Client: The site combines exposed hydrophobic side chains with charges of both signs and open backbone groups. How can a binder cover the greasy parts while giving the polar ones partners?

Consultant: That is the problem set by this target, an AMP-activated protein kinase glycogen-binding domain-containing protein from the PVC group. Nothing here has been made or tested; structures and binding effects are all predictions.

Client: The target sequence is: MKPLKQGKTKAAVEKSTRKTFLLTAAPGSEVYIAGTMNKWNPKQHKMKDTRNNGKYTITLMLPKGLYEYKFVVNGNWQVDPDCQNWVRNPMGTLNSIVNVD

The starting nanobody, numbered sequentially rather than by an antibody scheme, is: QVQLVESGGGVVQPGRSLRLSCAASGSIFEILLMGWYRQAPGKQRELVASIESGSGTTNYADSVKGRFTISRDNSKNTMYLQMNSLKPEDTAVYYCYAIAVLDPSSYVELGYSYWGQGTQVTVSS

Predicted structure:
Amino acid sequence: MKPLKQGKTKAAVEKSTRKTFLLTAAPGSEVYIAGTMNKWNPKQHKMKDTRNNGKYTITLMLPKGLYEYKFVVNGNWQVDPDCQNWVRNPMGTLNSIVNVD
Amino acid sequence: QVQLVESGGGVVQPGRSLRLSCAASGSIFEILLMGWYRQAPGKQRELVASIESGSGTTNYADSVKGRFTISRDNSKNTMYLQMNSLKPEDTAVYYCYAIAVLDPSSYVELGYSYWGQGTQVTVSS
């Protein structure tokens, strides 16, 4: 019995899209993004301020859909202040929400 | 439909205190979060402090911990920032920020973010 290899299909093409997240914060900060995309791991996705001017970015390959997230700045969890939409999590705190399409 | 009005900014000497106020008005069902951001000339906007209404969770930037205190008066939709031991590095425009729900019928309780016009704080001798 041989497994059939599936070629690239419409599902494979729709699996991920580039999404860039931006946070402005003090230069020299340690900045991560955490959310549903990484099971809320605050140490997995470090954002970079390449010019040391306080603009932190990360680009993630994300499937289409809705994601809840926060930024973690020097260990402090904060919402994305430029996000249009918010959701209250079960603990009563706010998460930013973004639609990747 | 939501307006945020800051007050209490001004010019003070290093080591002194200042208290900022932000009043939210308009057709508001619930304010979920209020906070202060600041932007100094040539620098990026940064979070100073925030407070969430549901959990009561507060956040402070490391640079202000122990010196600044955020508080809310929920009966007036007003937030305060007590700024003690002010330093020249605290010089910036301070913006009030809020996340508010206007219509309680939302399934997800989606809120919108709002910004004030800003109030100048200058710390110099």

Each mutant builds on the best design so far. Would Y97D/L110I strengthen its grip? In CDR3, Tyr97 rests on the target's Pro81 and hydrogen-bonds to its backbone, while Leu110 lies against target Asn85.

Consultant: No, the predicted grip weakens, and no reliable pose emerges. Aspartate probably cannot replace an aromatic ring against proline, though the isoleucine may contribute too.

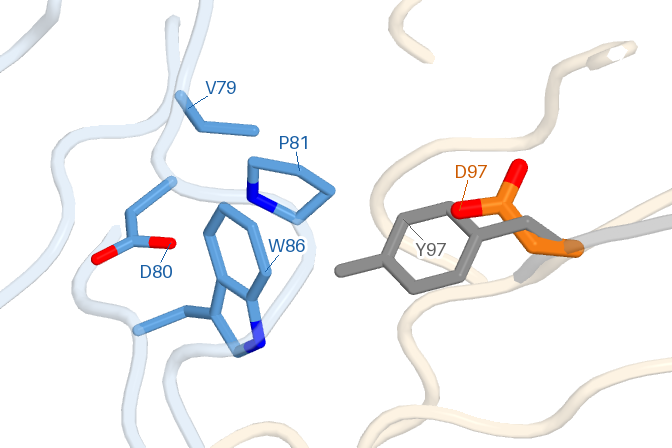
Y97D near target Val79, Asp80, Pro81 and Trp86, with the old side chain gray, the new one orange and target residues blue. Each close-up shows one of several predicted models, with close polar atoms joined by dashes; the text goes by what most predictions agree on, which may be fewer bonds.

Client: Asn59 in CDR2 hydrogen-bonds to the backbone of target Trp77, and Ile99 in CDR3 contacts target Trp86 and Leu94. Is N59W/I99V predicted to bind more strongly?

Consultant: No, more weakly, with no dependable placement. Tryptophan replaces a small amide and valine shortens a hydrophobic contact; either could be responsible.

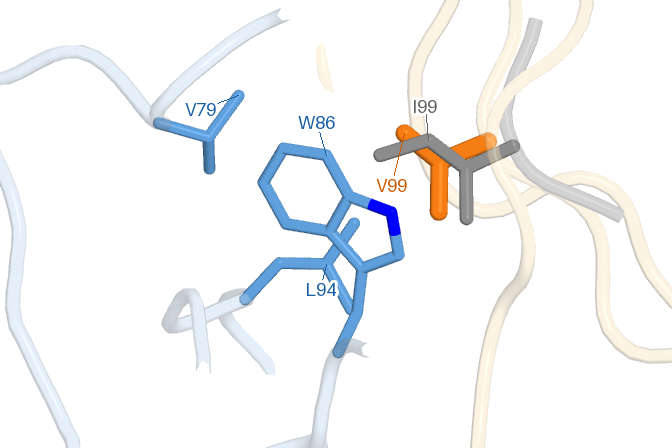
I99V beside target Val79, Trp86 and Leu94.

Client: In CDR3, Val101 has no steady contact and Glu109 forms a salt bridge with target Arg88. Does V101R/E109R leave binding unchanged?

Consultant: No, predicted binding goes up, and both mutations are kept. Arg101 makes no steady contact, Arg109 only grazes target Trp86, Val87 and Arg88, and the binder's Tyr60 loses a backbone hydrogen bond to target Asn76. The contacts don't explain the gain, but that salt bridge appears dispensable.

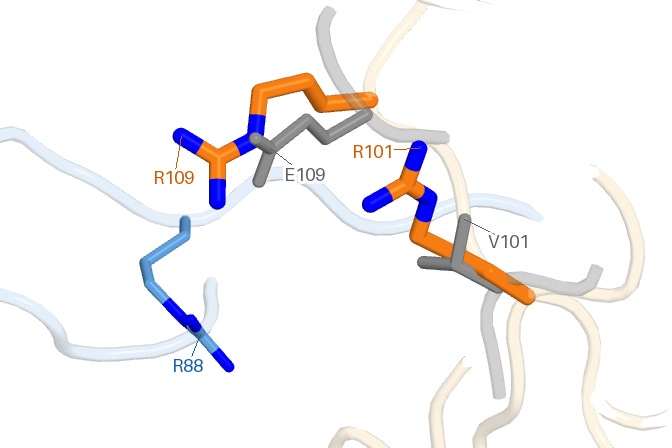
E109R and V101R with target Arg88.

Client: Neither Ser53 in CDR2 nor Ser106 in CDR3 steadily touches the target. Does S53V/S106R disrupt association?

Consultant: No, modelled association is greatly promoted, making this the best design so far. Neither new residue holds a steady contact either. An effect on loop shape is conceivable, but the cause is unclear.

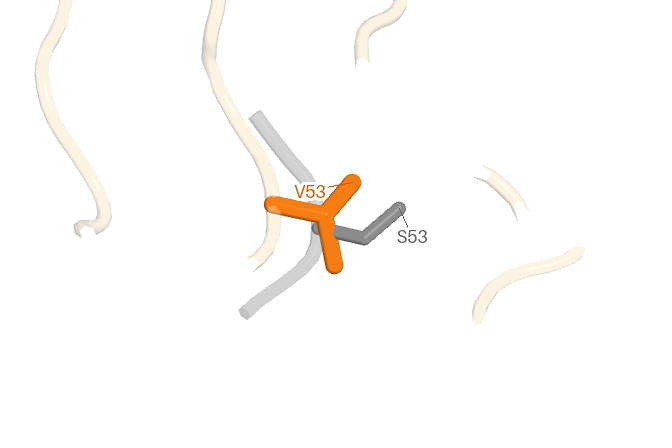
S53V, with no target residue close enough to draw.

Client: Leu33 in CDR1 now sits against target Val79 and Leu94, and Tyr97 still holds target Pro81. Would L33G/Y97T tighten the grip?

Consultant: No, the computed grip is far weaker and the pose uncertain. Both mutations strip away nonpolar surface, probably leaving those target residues poorly covered.

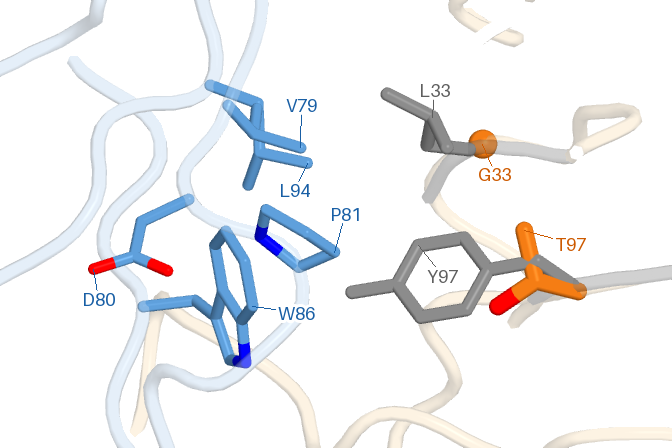
L33G/Y97T laid onto the earlier pose, near target Val79, Pro81 and Leu94.

Client: In CDR3, Gly111 brushes target Gln84 and Trp86, and Tyr112 brushes that same tryptophan. Is G111P/Y112N expected to bind more strongly?

Consultant: No, much more weakly, without a trustworthy pose. Such light contacts explain little. Restricting the backbone or removing the ring might alter the loop's shape.

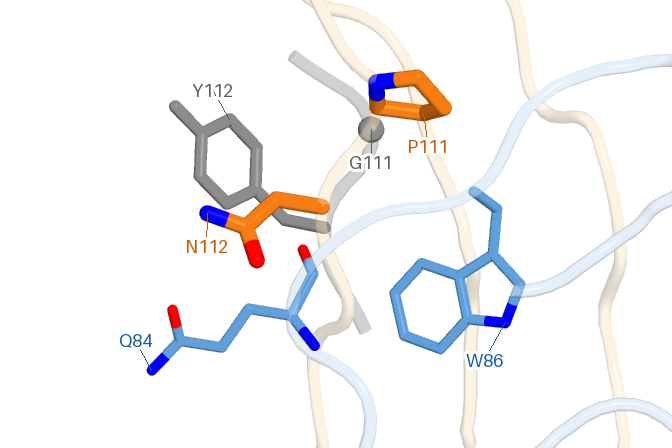
G111P and Y112N near target Gln84 and Trp86.

Client: Does Y107P/G111P leave binding as it is? Tyr107 in CDR3 has no steady contact, and Gly111 again just skims target Gln84 and Trp86.

Consultant: No, predicted binding rises sharply, and both prolines carry forward. Pro111 packs against target Trp86, Pro107 makes no steady contact, and the binder's Glu52 gains packing against target Leu94. Proline suits an aromatic face, and the pair may stiffen the loop. This casts suspicion on Y112N in the previous mutant, although Pro111 might need Pro107.

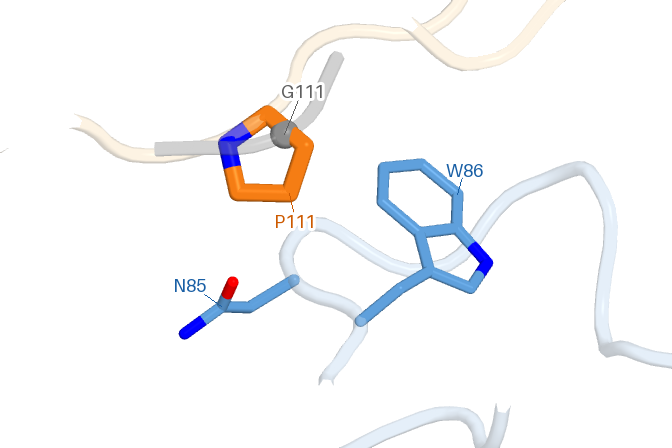
G111P beside target Asn85 and Trp86.

Client: Glu30 in CDR1 forms a salt bridge with target Arg88, and Tyr97 both covers and hydrogen-bonds to target Pro81. Does E30W/Y97F disrupt association?

Consultant: Yes, severely in the model, which finds no convincing pose. Phenylalanine keeps the ring but lacks the hydroxyl, and tryptophan cancels the charge pairing. Either polar loss could matter.

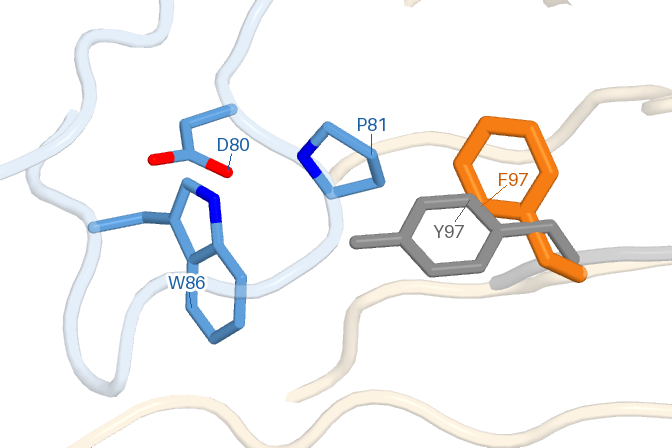
Y97F laid onto the earlier pose, near target Asp80, Pro81 and Trp86.

Client: In the best design so far, Val53 makes a backbone hydrogen bond to target Arg88, and nearby Ser55 grazes target Gly92. Would V53D/S55F strengthen the hold?

Consultant: No, the predicted hold weakens. Asp53 only brushes target Arg88 and Gly92, and Phe55 target Met91. The binder's Glu52 shifts its packing from target Leu94 to Thr93, while binder Thr57 and Arg109 pick up target Thr93 and Val87 respectively. These additions apparently don't repay the lost hydrogen bond and packing.

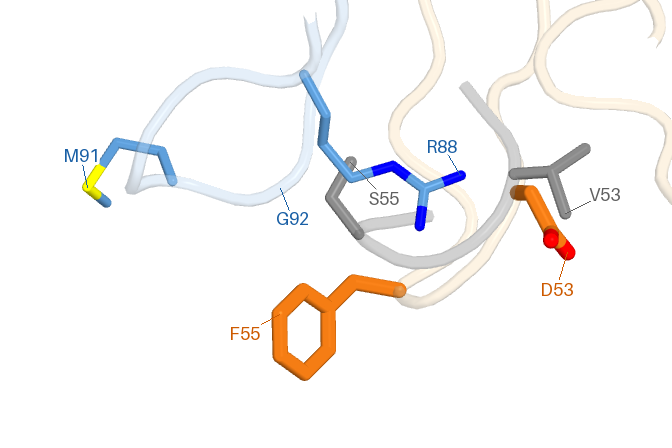
V53D and S55F near target Arg88, Met91 and Gly92.

Client: Leu32 in CDR1 leans on target Leu94, and Tyr97 on target Pro81. Is L32Y/Y97L predicted to bind more tightly?

Consultant: No, far more weakly, and its position is unresolved. Leucine at 97 offers neither ring nor hydrogen bond, and tyrosine at 32 may crowd the target.

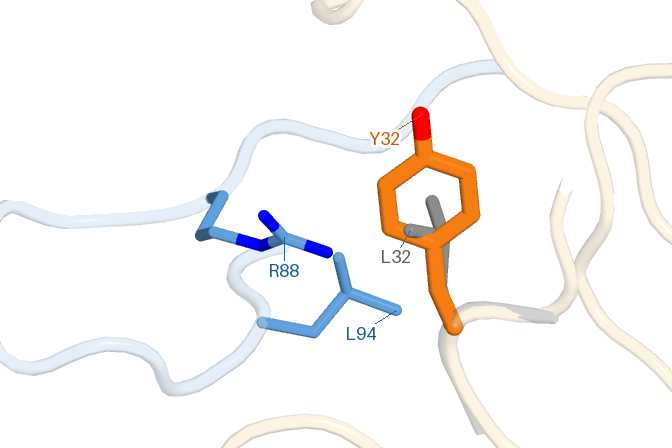
L32Y near target Arg88 and Leu94.

Client: Glu52 in CDR2 forms a salt bridge with target Lys70, packs against target Leu94 and hydrogen-bonds to its backbone. Ser113 in CDR3 rests on target Trp86. Is binding unchanged by E52Q/S113D?

Consultant: No, computed binding drops steeply, with no reliable pose. Glutamine keeps the length but loses the charge, while aspartate puts a charge against an aromatic ring. Both are plausible costs.

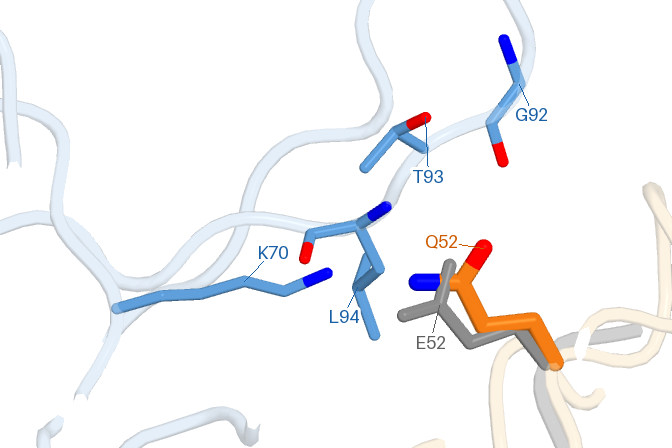
E52Q laid onto the earlier pose, near target Lys70, Thr93 and Leu94.

Client: Does E30Q/E52D disrupt association? These glutamates pair with target Arg88 and Lys70 respectively.

Consultant: Yes, predicted association suffers greatly, and no placement is secure. Aspartate may be too short to reach both target Lys70 and the Leu94 backbone, but neutralizing position 30 could also account for it.

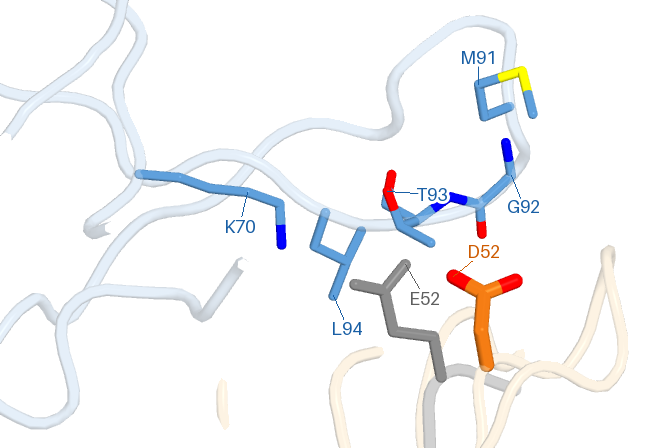
E52D near target Lys70, Gly92, Thr93 and Leu94.

Client: Asn59 bonds to the backbone of target Trp77, and Leu110 contacts target Asn85. Would N59L/L110F improve the grip?

Consultant: No, the modelled grip is much weaker. Leu59 lies against target Asn76, and Phe110 merely skims target Asn85 and Trp86. The binder's Tyr60 hydrogen bond to target Asn76, present again in the best design so far, disappears, as do binder Asp62's bond there and Glu52's packing on target Leu94. Leucine's side chain cannot hydrogen-bond, which may unsettle this polar edge.

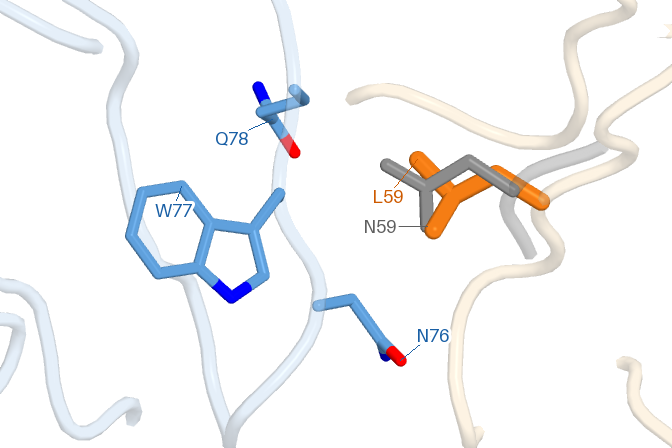
N59L beside target Asn76, Trp77 and Gln78.

Client: Glu52 engages target Lys70 and Leu94, whereas Arg101 has no steady partner. Is E52I/R101P expected to bind more strongly?

Consultant: No, far more weakly, with no credible pose. Isoleucine can supply neither the salt bridge nor the side-chain hydrogen bond, and proline might distort CDR3.

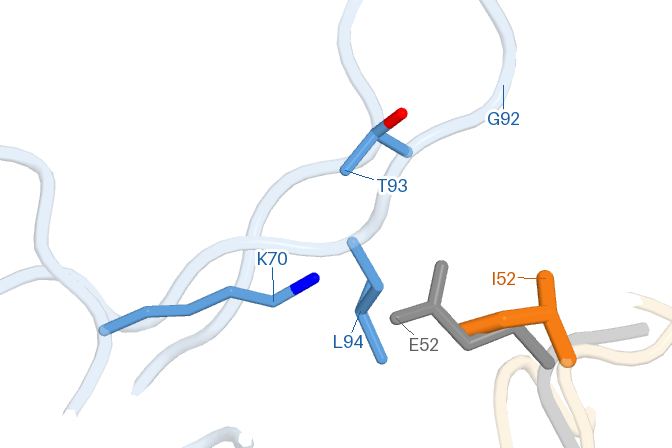
E52I laid onto the earlier pose, near target Lys70, Thr93 and Leu94.

Client: Glu30 pairs with target Arg88, and Ile99 now packs against target Trp86 alone. Does E30K/I99L leave binding unchanged?

Consultant: No, predicted binding falls a long way and the pose becomes uncertain. Lysine would face a like charge, and leucine's different branching may also fit poorly.

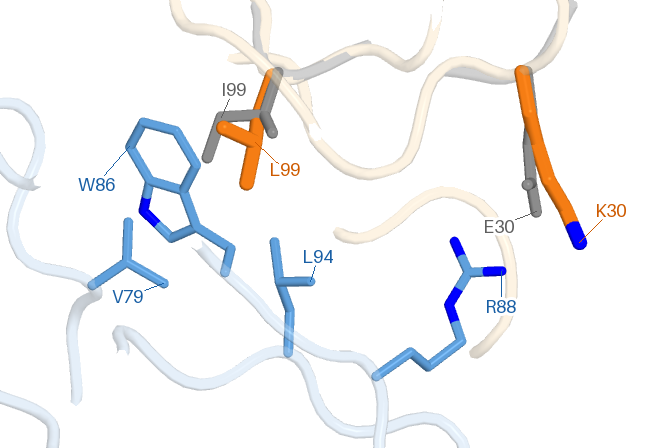
E30K/I99L laid onto the earlier pose, near target Trp86, Arg88 and Leu94.

Client: With Tyr97 on target Pro81 and Leu110 on target Asn85, does Y97K/L110N disrupt association?

Consultant: Yes, computed association is badly disrupted, with no dependable pose. Both mutations put polar groups where ring or aliphatic carbons packed, probably an unfavorable exchange.

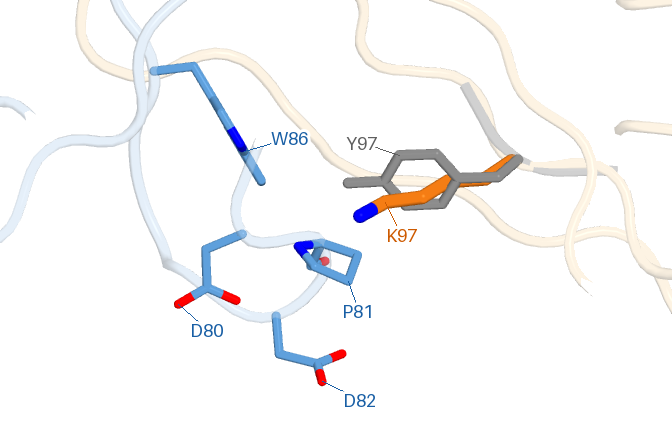
Y97K laid onto the earlier pose, near target Asp80, Pro81, Asp82 and Trp86.

Client: Leu32 touches target Leu94, and Leu110 target Asn85. Would L32D/L110V strengthen the grip?

Consultant: No, it is predicted to weaken. Asp32 still meets target Leu94 and adds a salt bridge to target Arg88, but Val110 has no steady contact. The binder's Glu52 stops packing against target Leu94, and binder Arg101 sits close to the like-charged target Arg88. These costs seem to outweigh the new bridge.

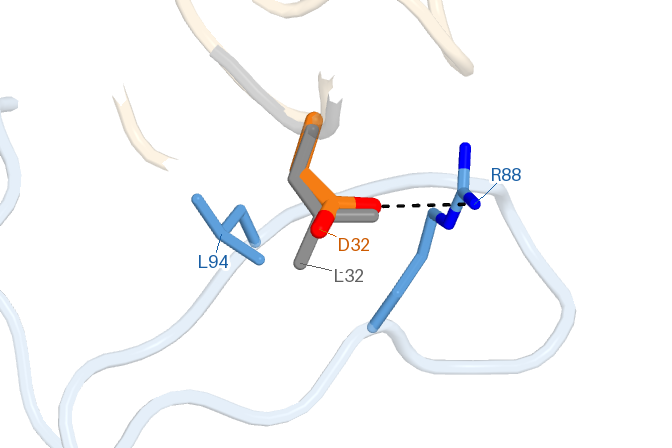
L32D near target Arg88 and Leu94.

Client: Tyr97 covers target Pro81, and Ser113 lies against target Trp86. Is Y97V/S113W predicted to bind more strongly?

Consultant: No, much more weakly, and it has no reliable placement. Valine gives up the ring and hydroxyl, while tryptophan may be too large for serine's space.

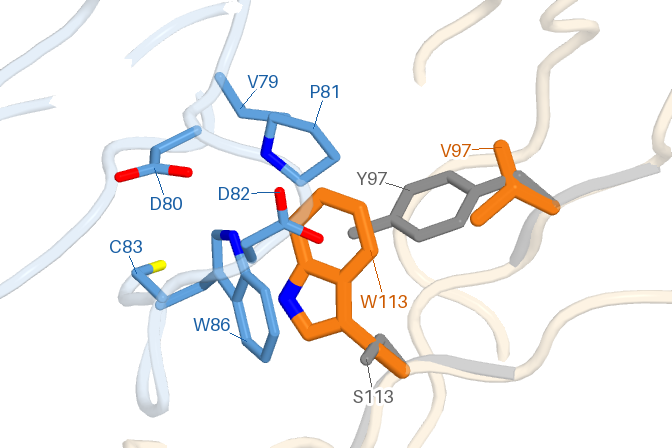
Y97V/S113W laid onto the earlier pose, near target Val79, Pro81 and Trp86.

Client: Which design is best overall?

Consultant: The one carrying S53V/V101R/S106R/Y107P/E109R/G111P. It is predicted to bind far better than the start, with a confidently modelled interface. Its sequence is: QVQLVESGGGVVQPGRSLRLSCAASGSIFEILLMGWYRQAPGKQRELVASIEVGSGTTNYADSVKGRFTISRDNSKNTMYLQMNSLKPEDTAVYYCYAIARLDPSRPVRLPYSYWGQGTQVTVSS

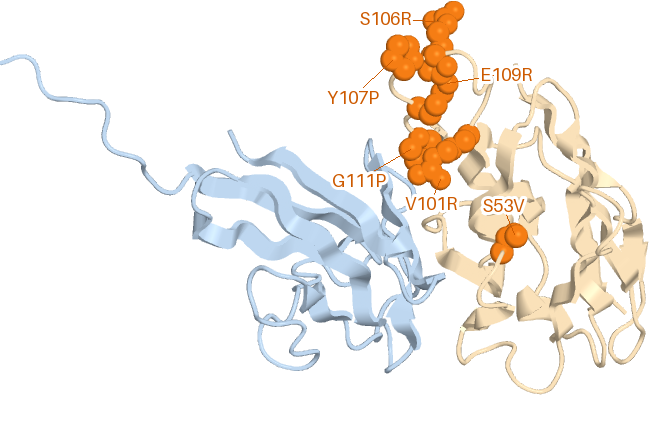
The final complex, with the target pale blue, the binder pale orange and side chains that differ from the start as orange spheres.

Client: So what does this target want from a binder?

Consultant: The predictions favor nonpolar cover bordered by well-placed polar partners, though the mutations came in pairs, so individual roles are inferred. Target Pro81 is covered by binder Tyr97 and framework Tyr37 and Trp115; every mutant replacing Tyr97 fares worse, suggesting a need for both ring and hydroxyl. Target Trp86 suits the binder's Ile99, Pro111 and small Ser113. Binder leucines at 32, 33 and 110 cover target Leu94, Val79 and Asn85.

For polar partners, the predictions favor binder glutamates at 30 and 52, facing target Arg88 and Lys70, and Asn59 at the target's Trp77 backbone. In the framework, Tyr60, Asp62 and Lys65 bond to target Asn76, and Arg45 pairs with target Asp82. Val53, Pro107 and the three added arginines belong to favored pairs, though their side chains have no clear interface role.

They argue against shortening or neutralizing those glutamates, putting hydrophobic residues at 59, replacing Tyr112 with asparagine, or trading established packing for an extra salt bridge.